Student: How does a minibinder hold a surface where positive charges sit right beside nonpolar side chains? That is the problem at this site on an ArsR/SmtB family metalloregulator transcription factor from Alteromonadales.

The target is: MNPTEFYKNLADDIRLKSILLIAQEGELCVCELMTALAESSQPKISRHLALLKSSGLLLTRKQKQWVFYTINPDIPAWAQQVITLTLKENIDFITSNLQALDIMGARPERIASCCE

The starting binder, 88 residues long, is: NIEKIIIIKIIISIFKSIKSVLEERDMYIFQIIEDLKDQVFETGDGGEKEELQEKIAELEAIQNELDKKINFLIRLIRILRRELRRLQ

Modelled complex:
């Protein structure tokens, strides 16, 4: 992954917040991200996540009918460090999104209710 | 009940197939919109920038209609899966 592509993928509020939320939480599904981002359109979130996956920034794992997104552990160390630093130094950027996620409740219960 | 279960599974499969086609079109349009936004950023003020922004708005309208159809299929599939669980 070259740096231009990396920063282009992150130069969007939905994509940047999604990356930071996933990095903070470890993994998230589409419905958790919809709630955290206050976005009612699943296809809108899904196409942003698809772009991040196709770029190599995210990996998916499937469980039942759910798809969970994680930061790809094989991205270059400099890219991982940029994500980590951005999250650490700009937590206020996603504070409201984290609060919305907390209102959903804890796992595993929020995953069951989200995907039924 | 066996016949109902088979019919419901077939309908779900058809809706999933239609949803997949719409999602592919949706992603294609999304990539074009992202490319046009890059061009708007690089273009000075004037008629050329305005034309690009009008094209983006047209494509976003098409994308919104695709999103409505995709959301509708998502809801239909959920309803059918609930009915399938009830019958099983």
């Amino acid at each position: 992954m070259n740096p231009t592509e990396f920063y282009k993928n992150l130069a969007d509020d939905i994509r940047l917040k999604s990356i930071l939320l996933i990095a903070q939480e470890g993994e998230l599904c589409v419905c958790e991200l919809m709630t955290a981002l206050a976005e009612s359109s699943q296809p809108k979130i899904s196409r942003h996540l698809a772009l991040l996956k196709s770029s190599g920034l995210l990996l998916t794992r499937k469980q039942k009918q759910w798809v969970f997104y994680t930061i790809n552990p094989d991205i270059p160390a400099w890219a991982q460090q940029v994500i980590t630093l951005t999250l650490k130094e700009n937590i206020d950027f996603i504070t409201s999104n984290l609060q919305a996620l907390d209102i959903m409740g804890a796992r595993p219960e929020r995953i069951a209710s989200c995907c039924e | 009940n066996i016949e109902k279960i088979i019919i419901i599974k077939i309908i779900i499969s058809i809706f999933k197939s239609i949803k997949s086609v719409l999602e592919e079109r949706d992603m294609y349009i999304f990539q074009i919109i992202e490319d046009l936004k890059d061009q708007v950023f690089e273009t000075g003020d004037g008629g050329e920038k305005e034309e690009l922004q009008e094209k983006i708005a047209e494509l976003e309208a098409i994308q919104n209609e695709l999103d409505k159809k995709i959301n509708f299929l998502i809801r239909l599939i959920r309803i059918l899966r609930r009915e399938l669980r009830r019958l099983q």

Tutor: It needs polar partners for the charges and cover for the nonpolar parts, here supplied by two helices. Every structure and outcome we discuss is computed, with nothing measured in a lab. Each candidate is compared with the baseline, the best design so far.

Student: Binder N71, on helix 2, rests against target P43. What does N71→S do?

Tutor: It scores above the starting design and becomes the baseline. S71 only grazes P43, so a smaller side chain may let the helix settle more comfortably beside that rigid ring.

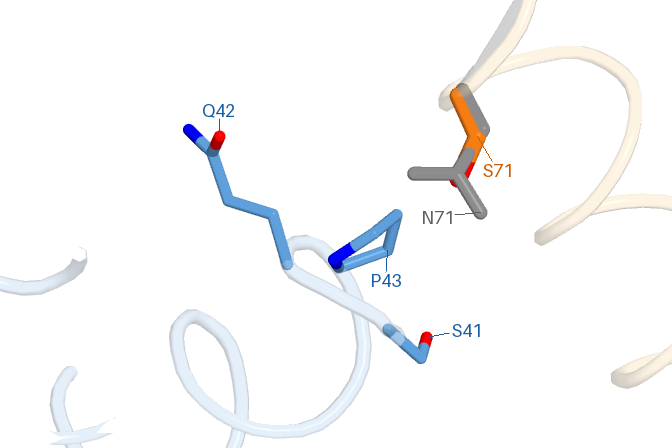
N71→S near target S41, Q42 and P43, with the old side chain gray, the new one orange and target residues blue. Only one of the repeated predictions is pictured each time, with dashes for its possible hydrogen bonds; the text counts only contacts that most of the models share.

Student: On helix 1, D26 forms a salt bridge with target R47. What about D26→S?

Tutor: Predicted binding is about the same, so the baseline stays. Serine hydrogen-bonds to R47, which suggests that a neutral polar partner can stand in for the charge here.

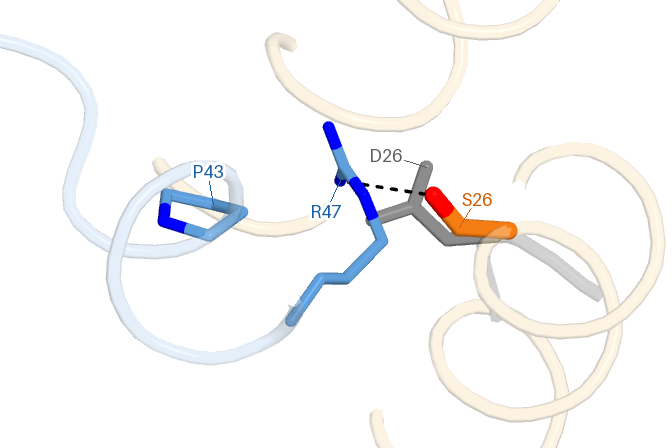
D26→S beside target P43 and R47.

Student: Take F30→K, E34→D, D67→E and R85→K together. F30 lies against target R47, H48 and L51, and E34 pairs with target R15. D67 meets target P43 and R47, while R85 brushes target E116.

Tutor: That is a large predicted loss, with no reliable placement of the binder. Trading an aromatic ring for a positive charge near R47 is a plausible cause, though changing the lengths of both acids could also spoil their salt bridges.

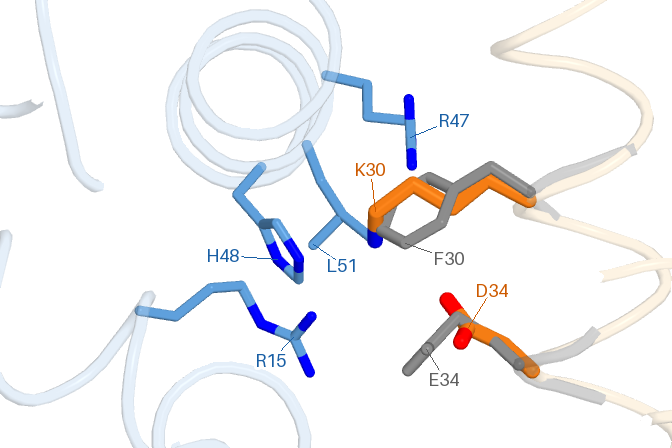
F30→K and E34→D, overlaid on the earlier pose, with target R15, R47, H48 and L51.

Student: What about M27→Y, D38→Q, Q63→W and I70→V? M27 covers target R47, A50 and L51, and D38 pairs with target K8. Q63 hydrogen-bonds to target R47, and I70 touches target P43.

Tutor: This candidate scores far below the baseline, and its position on the target is uncertain. Two bulky rings might crowd R47, while the other substitutions remove a charge and shorten a nonpolar side chain. Their effects cannot be separated.

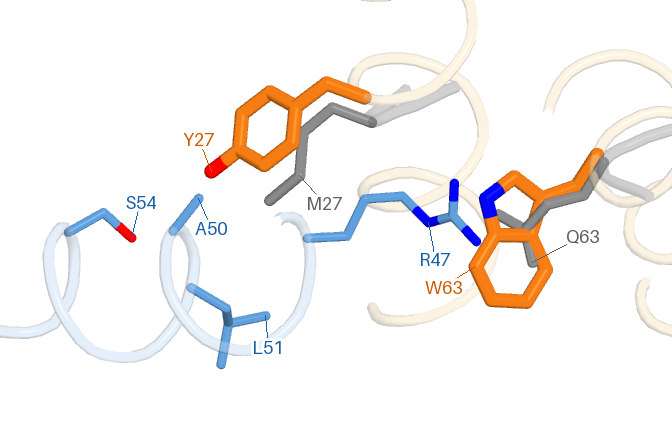
M27→Y and Q63→W with target R47, A50, L51 and S54.

Student: And D26→Q, F30→I, Q63→K and D67→E? All four original residues contact target R47, the two acids through salt bridges.

Tutor: Predicted binding is much weaker, and no dependable complex emerges. The arginine's surroundings lose an acid and a flat ring while gaining a positive charge, which together probably make them less hospitable.

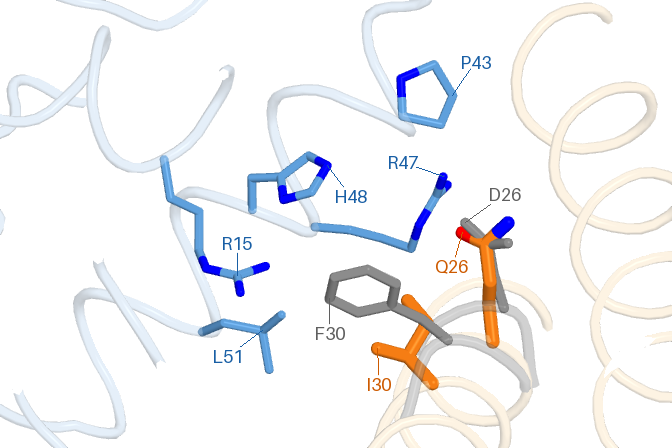
F30→I and D26→Q with target R15, P43, R47, H48 and L51.

Student: How about I18→Q, D26→S and E42→R? D26 has its bridge to target R47, but binder I18 and E42 make no consistent target contact.

Tutor: This brings a predicted gain, and all three are carried forward. S26 hydrogen-bonds to R47. Since D26→S alone makes little difference, the other substitutions or the combination presumably matter. The contacts do not explain it: binder R42 now sits near target K8, and binder E34 near target D12, both pairings of like charges.

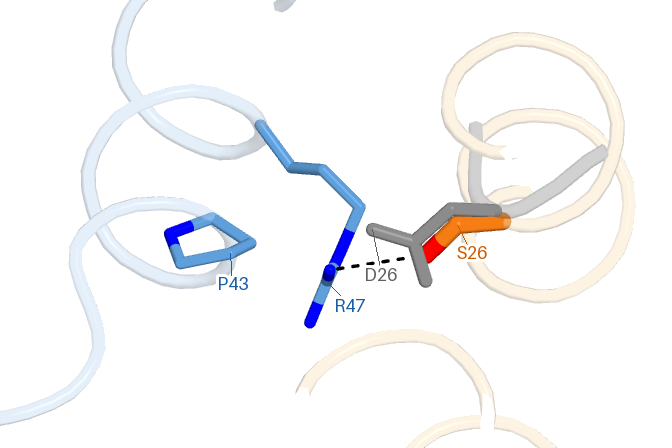
D26→S with target P43 and R47.

Student: Consider E3→I, Q63→I and R78→K. E3 has no lasting contact, Q63 lies along target R47 and hydrogen-bonds to it, and R78 rests on target E116, bonding to its backbone.

Tutor: The candidate scores far below the baseline and cannot be placed with confidence. Isoleucine's branched side chain cannot supply glutamine's hydrogen bond, so Q63→I is a reasonable suspect, though it is not isolated.

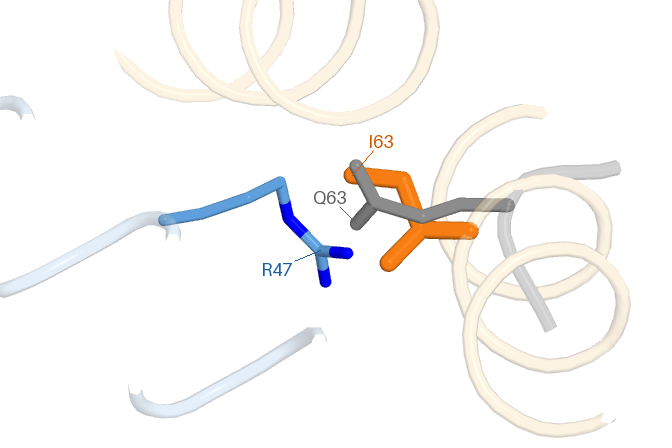
Q63→I, overlaid on the earlier pose, beside target R47.

Student: What happens with D38→S, S71→P and R78→K? D38 and S71 lightly touch target K8 and P43 respectively, and R78 holds target E116.

Tutor: There is a large predicted loss. S38 still grazes K8, K78 keeps only the backbone hydrogen bond, and P71 presses on P43, while binder I74 loses target Q42. Proline lacks the backbone NH that a helix needs, so it may distort helix 2.

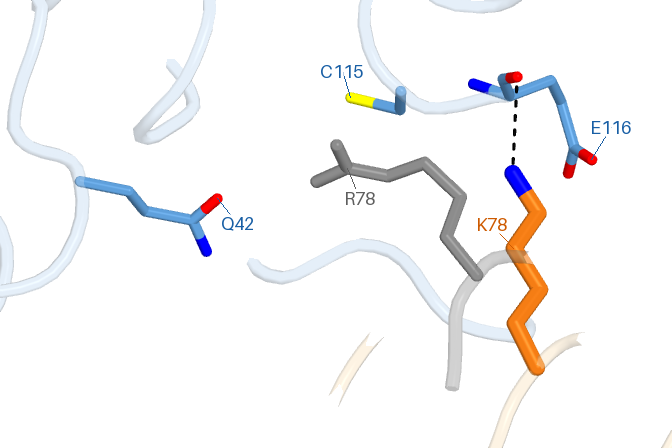
R78→K with target Q42, C115 and E116.

Student: And F30→R alone, replacing the ring that lies across target R47, H48 and L51?

Tutor: Predicted binding is far weaker, with no trustworthy arrangement of the pair. Here a single substitution is responsible. Arginine probably covers the patch poorly and is repelled by target R15 and R47.

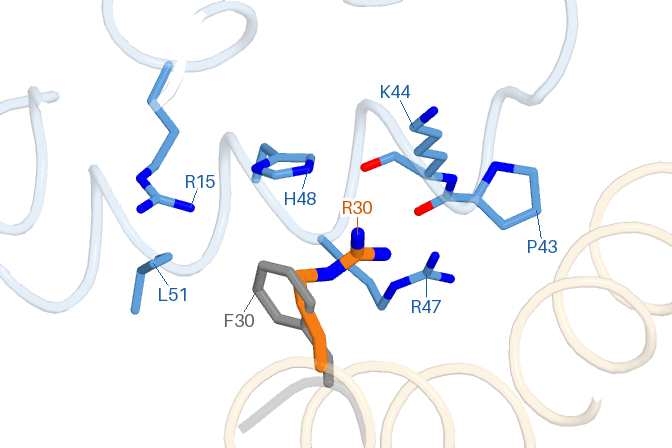
F30→R, overlaid on the earlier pose, with target R15, P43, K44, R47, H48 and L51.

Student: What does R78→K do alone, given the arginine's packing and backbone hydrogen bond with target E116?

Tutor: It scores level with the baseline, so R78 stays. Lysine scarcely reaches E116, suggesting that this contact is dispensable. That points toward the accompanying substitutions in the two earlier candidates containing R78→K.

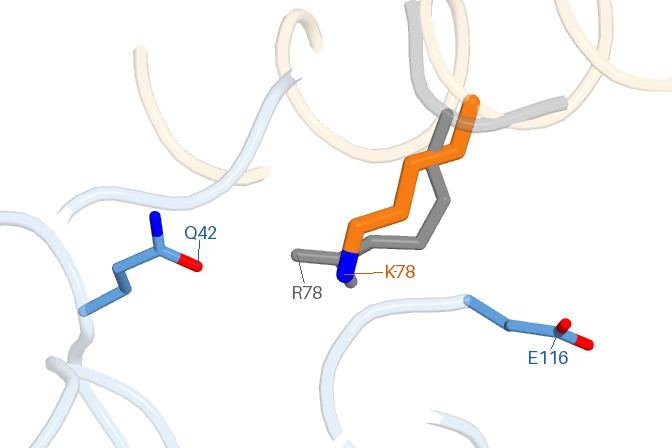
R78→K with target Q42 and E116.

Student: Suppose we have E3→I, R42→E, Q53→K and S71→N. E3 and Q53 have no regular partners on the target, R42 is near target K8, and S71 skims target P43.

Tutor: Predicted binding is weaker. N71 rests against P43 again, while the other three make no stable contact. Restoring asparagine reverses an earlier gain and may account for part of this loss. Closer contact is not always favorable.

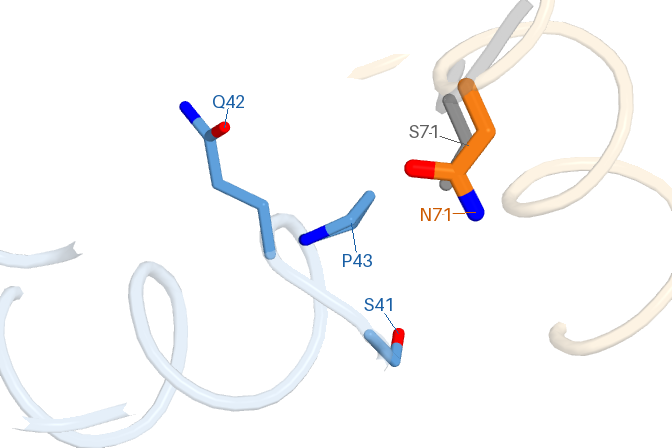
S71→N near target S41, Q42 and P43.

Student: What about R25→K, F30→Y, Q31→L and E51→R? Of these binder residues, only F30 consistently touches the target, at R47, H48 and L51.

Tutor: The candidate scores above the baseline and replaces it, with all four kept. Y30 preserves the ring's contacts and adds a hydrogen bond to target R15. L31 just reaches target L51, while K25 and R51 make no persistent contact. Binder E34 loses its bridge to R15, but the like-charge pairings with target D12 and K8 also disappear. Tyrosine's hydroxyl is an attractive explanation, although it cannot take sole credit.

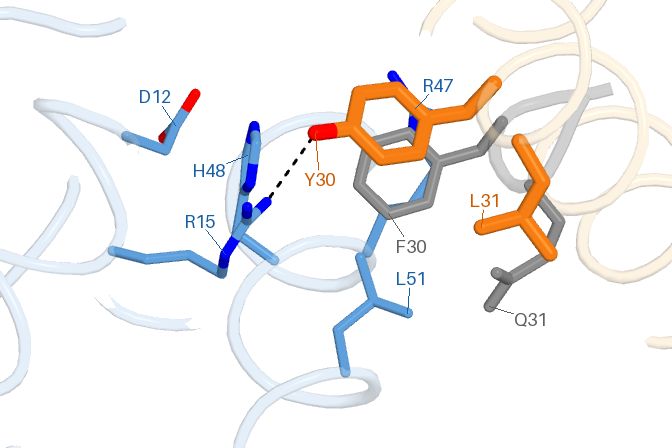
F30→Y and Q31→L with target D12, R15, R47, H48 and L51.

Student: On helix 2, take Q63→M, D67→L, S71→F and I74→K. Q63 leans on target R47, and D67 forms a salt bridge with it. D67, I74 and, lightly, S71 touch target P43, with I74 also meeting target Q42.

Tutor: The predicted loss is large, and the binder has no convincing placement. Likely contributors include removing the acid beside R47, adding bulk beside P43 and putting a charge where isoleucine sits.

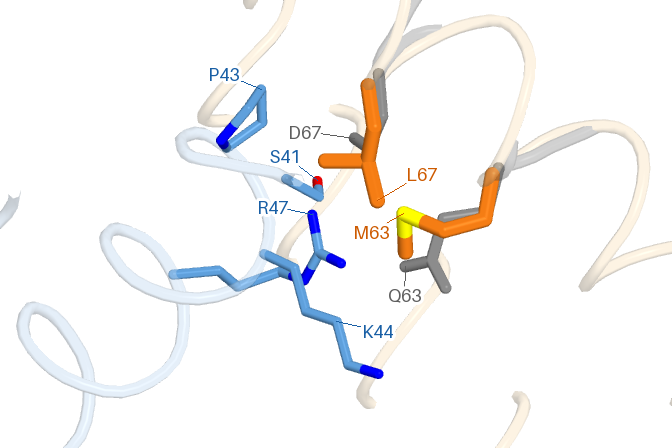
D67→L and Q63→M, overlaid on the earlier pose, with target S41, P43, K44 and R47.

Student: How do L31→K, I74→S and R85→E fare? L31 brushes target L51, I74 sits against target Q42 and P43, and R85 grazes target Q65.

Tutor: Together they score far below the baseline. K31 still brushes L51, but S74 and E85 have no sustained contact, and binder R78 loses its hydrogen bond to target E116. Serine is probably too small and polar to replace isoleucine's packing, though the charge changes may contribute.

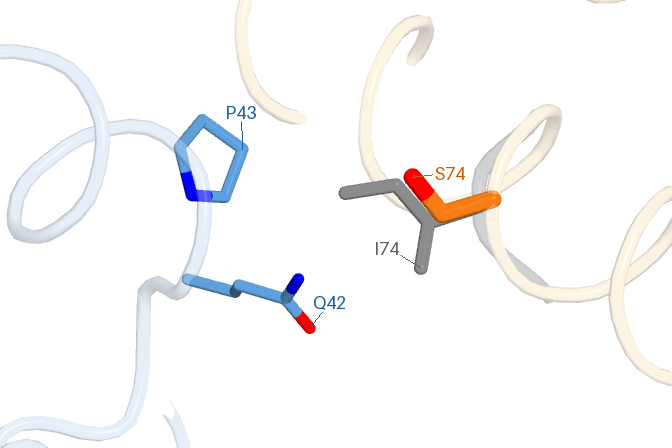
I74→S beside target Q42 and P43.

Student: And S26→D, Y30→G and D67→T? S26 hydrogen-bonds to target R47, Y30 spans target R15, R47, H48 and L51, and D67 contacts target P43 and R47.

Tutor: Predicted binding is much weaker, leaving the complex unresolved. Glycine removes the whole ring and tends to loosen helices, while threonine cannot form a salt bridge. Restoring the acid at position 26 apparently cannot compensate.

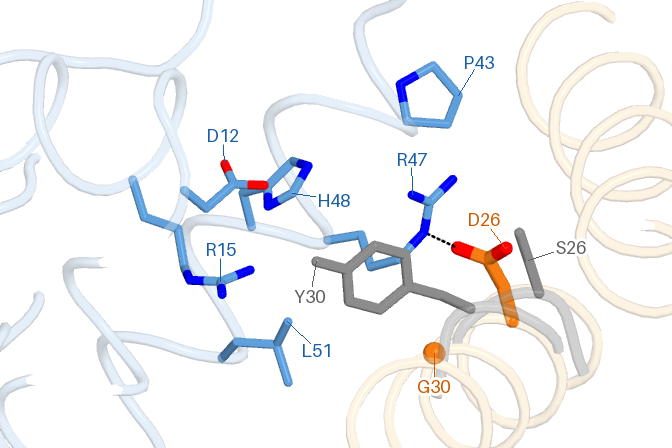
Y30→G and S26→D, overlaid on the earlier pose, with target D12, R15, P43, R47, H48 and L51.

Student: What of Y30→H, L31→V and R85→M? Y30 has those same partners, while L31 and R85 make glancing contact with target L51 and Q65 respectively.

Tutor: They give a large predicted loss. H30 retains only target R47, and V31 and M85 lack steady contacts. Binder E34 regains its bridge to target R15 but again approaches the negative target D12. Histidine's smaller, more polar ring seems unable to span the patch, though it is not changed alone.

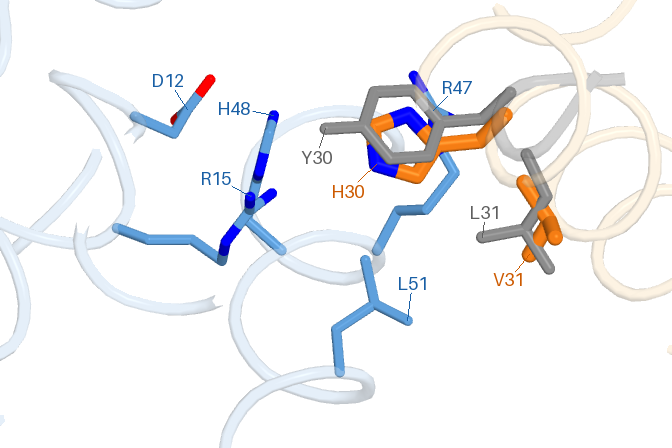
Y30→H and L31→V with target D12, R15, R47, H48 and L51.

Student: Which design comes out best overall?

Tutor: The one carrying I18→Q, R25→K, D26→S, F30→Y, Q31→L, E42→R, E51→R and N71→S. It scores far above the start, and its interface is predicted with confidence.

Its sequence is: NIEKIIIIKIIISIFKSQKSVLEEKSMYIYLIIEDLKDQVFRTGDGGEKERLQEKIAELEAIQNELDKKISFLIRLIRILRRELRRLQ

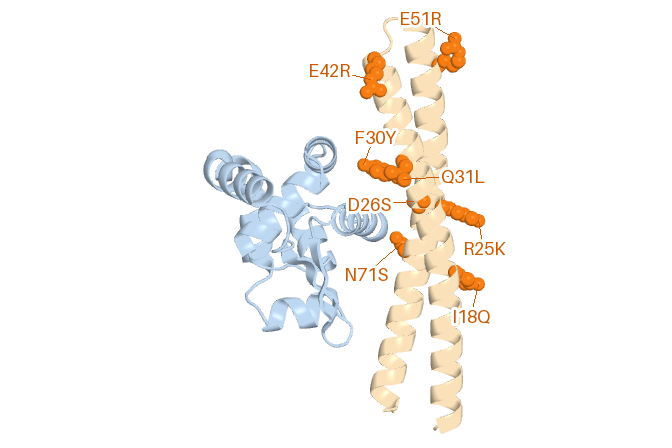
The whole final complex, with the target pale blue, the binder pale orange and side chains that differ from the start as orange spheres.

Student: So what does this target want from a binder?

Tutor: The predictions favor surrounding target R47 with both polar partners and packing. Binder D67 supplies a salt bridge, position 26 accepts serine or aspartate, and M27 and Q63 lie alongside. At position 30 they favor a large aromatic ring across target R47, H48 and L51, with tyrosine also reaching target R15.

On helix 2, they favor nonpolar I70 and I74 against target P43, with a small serine at 71. Position 78 tolerates arginine or lysine.

The clearest thing to avoid is arginine at binder position 30. With less certainty, because those substitutions come in groups, the predictions also disfavor lysine or smaller side chains there, replacing Q63 or D67, proline or bulk at 71, and a polar or charged residue at 74.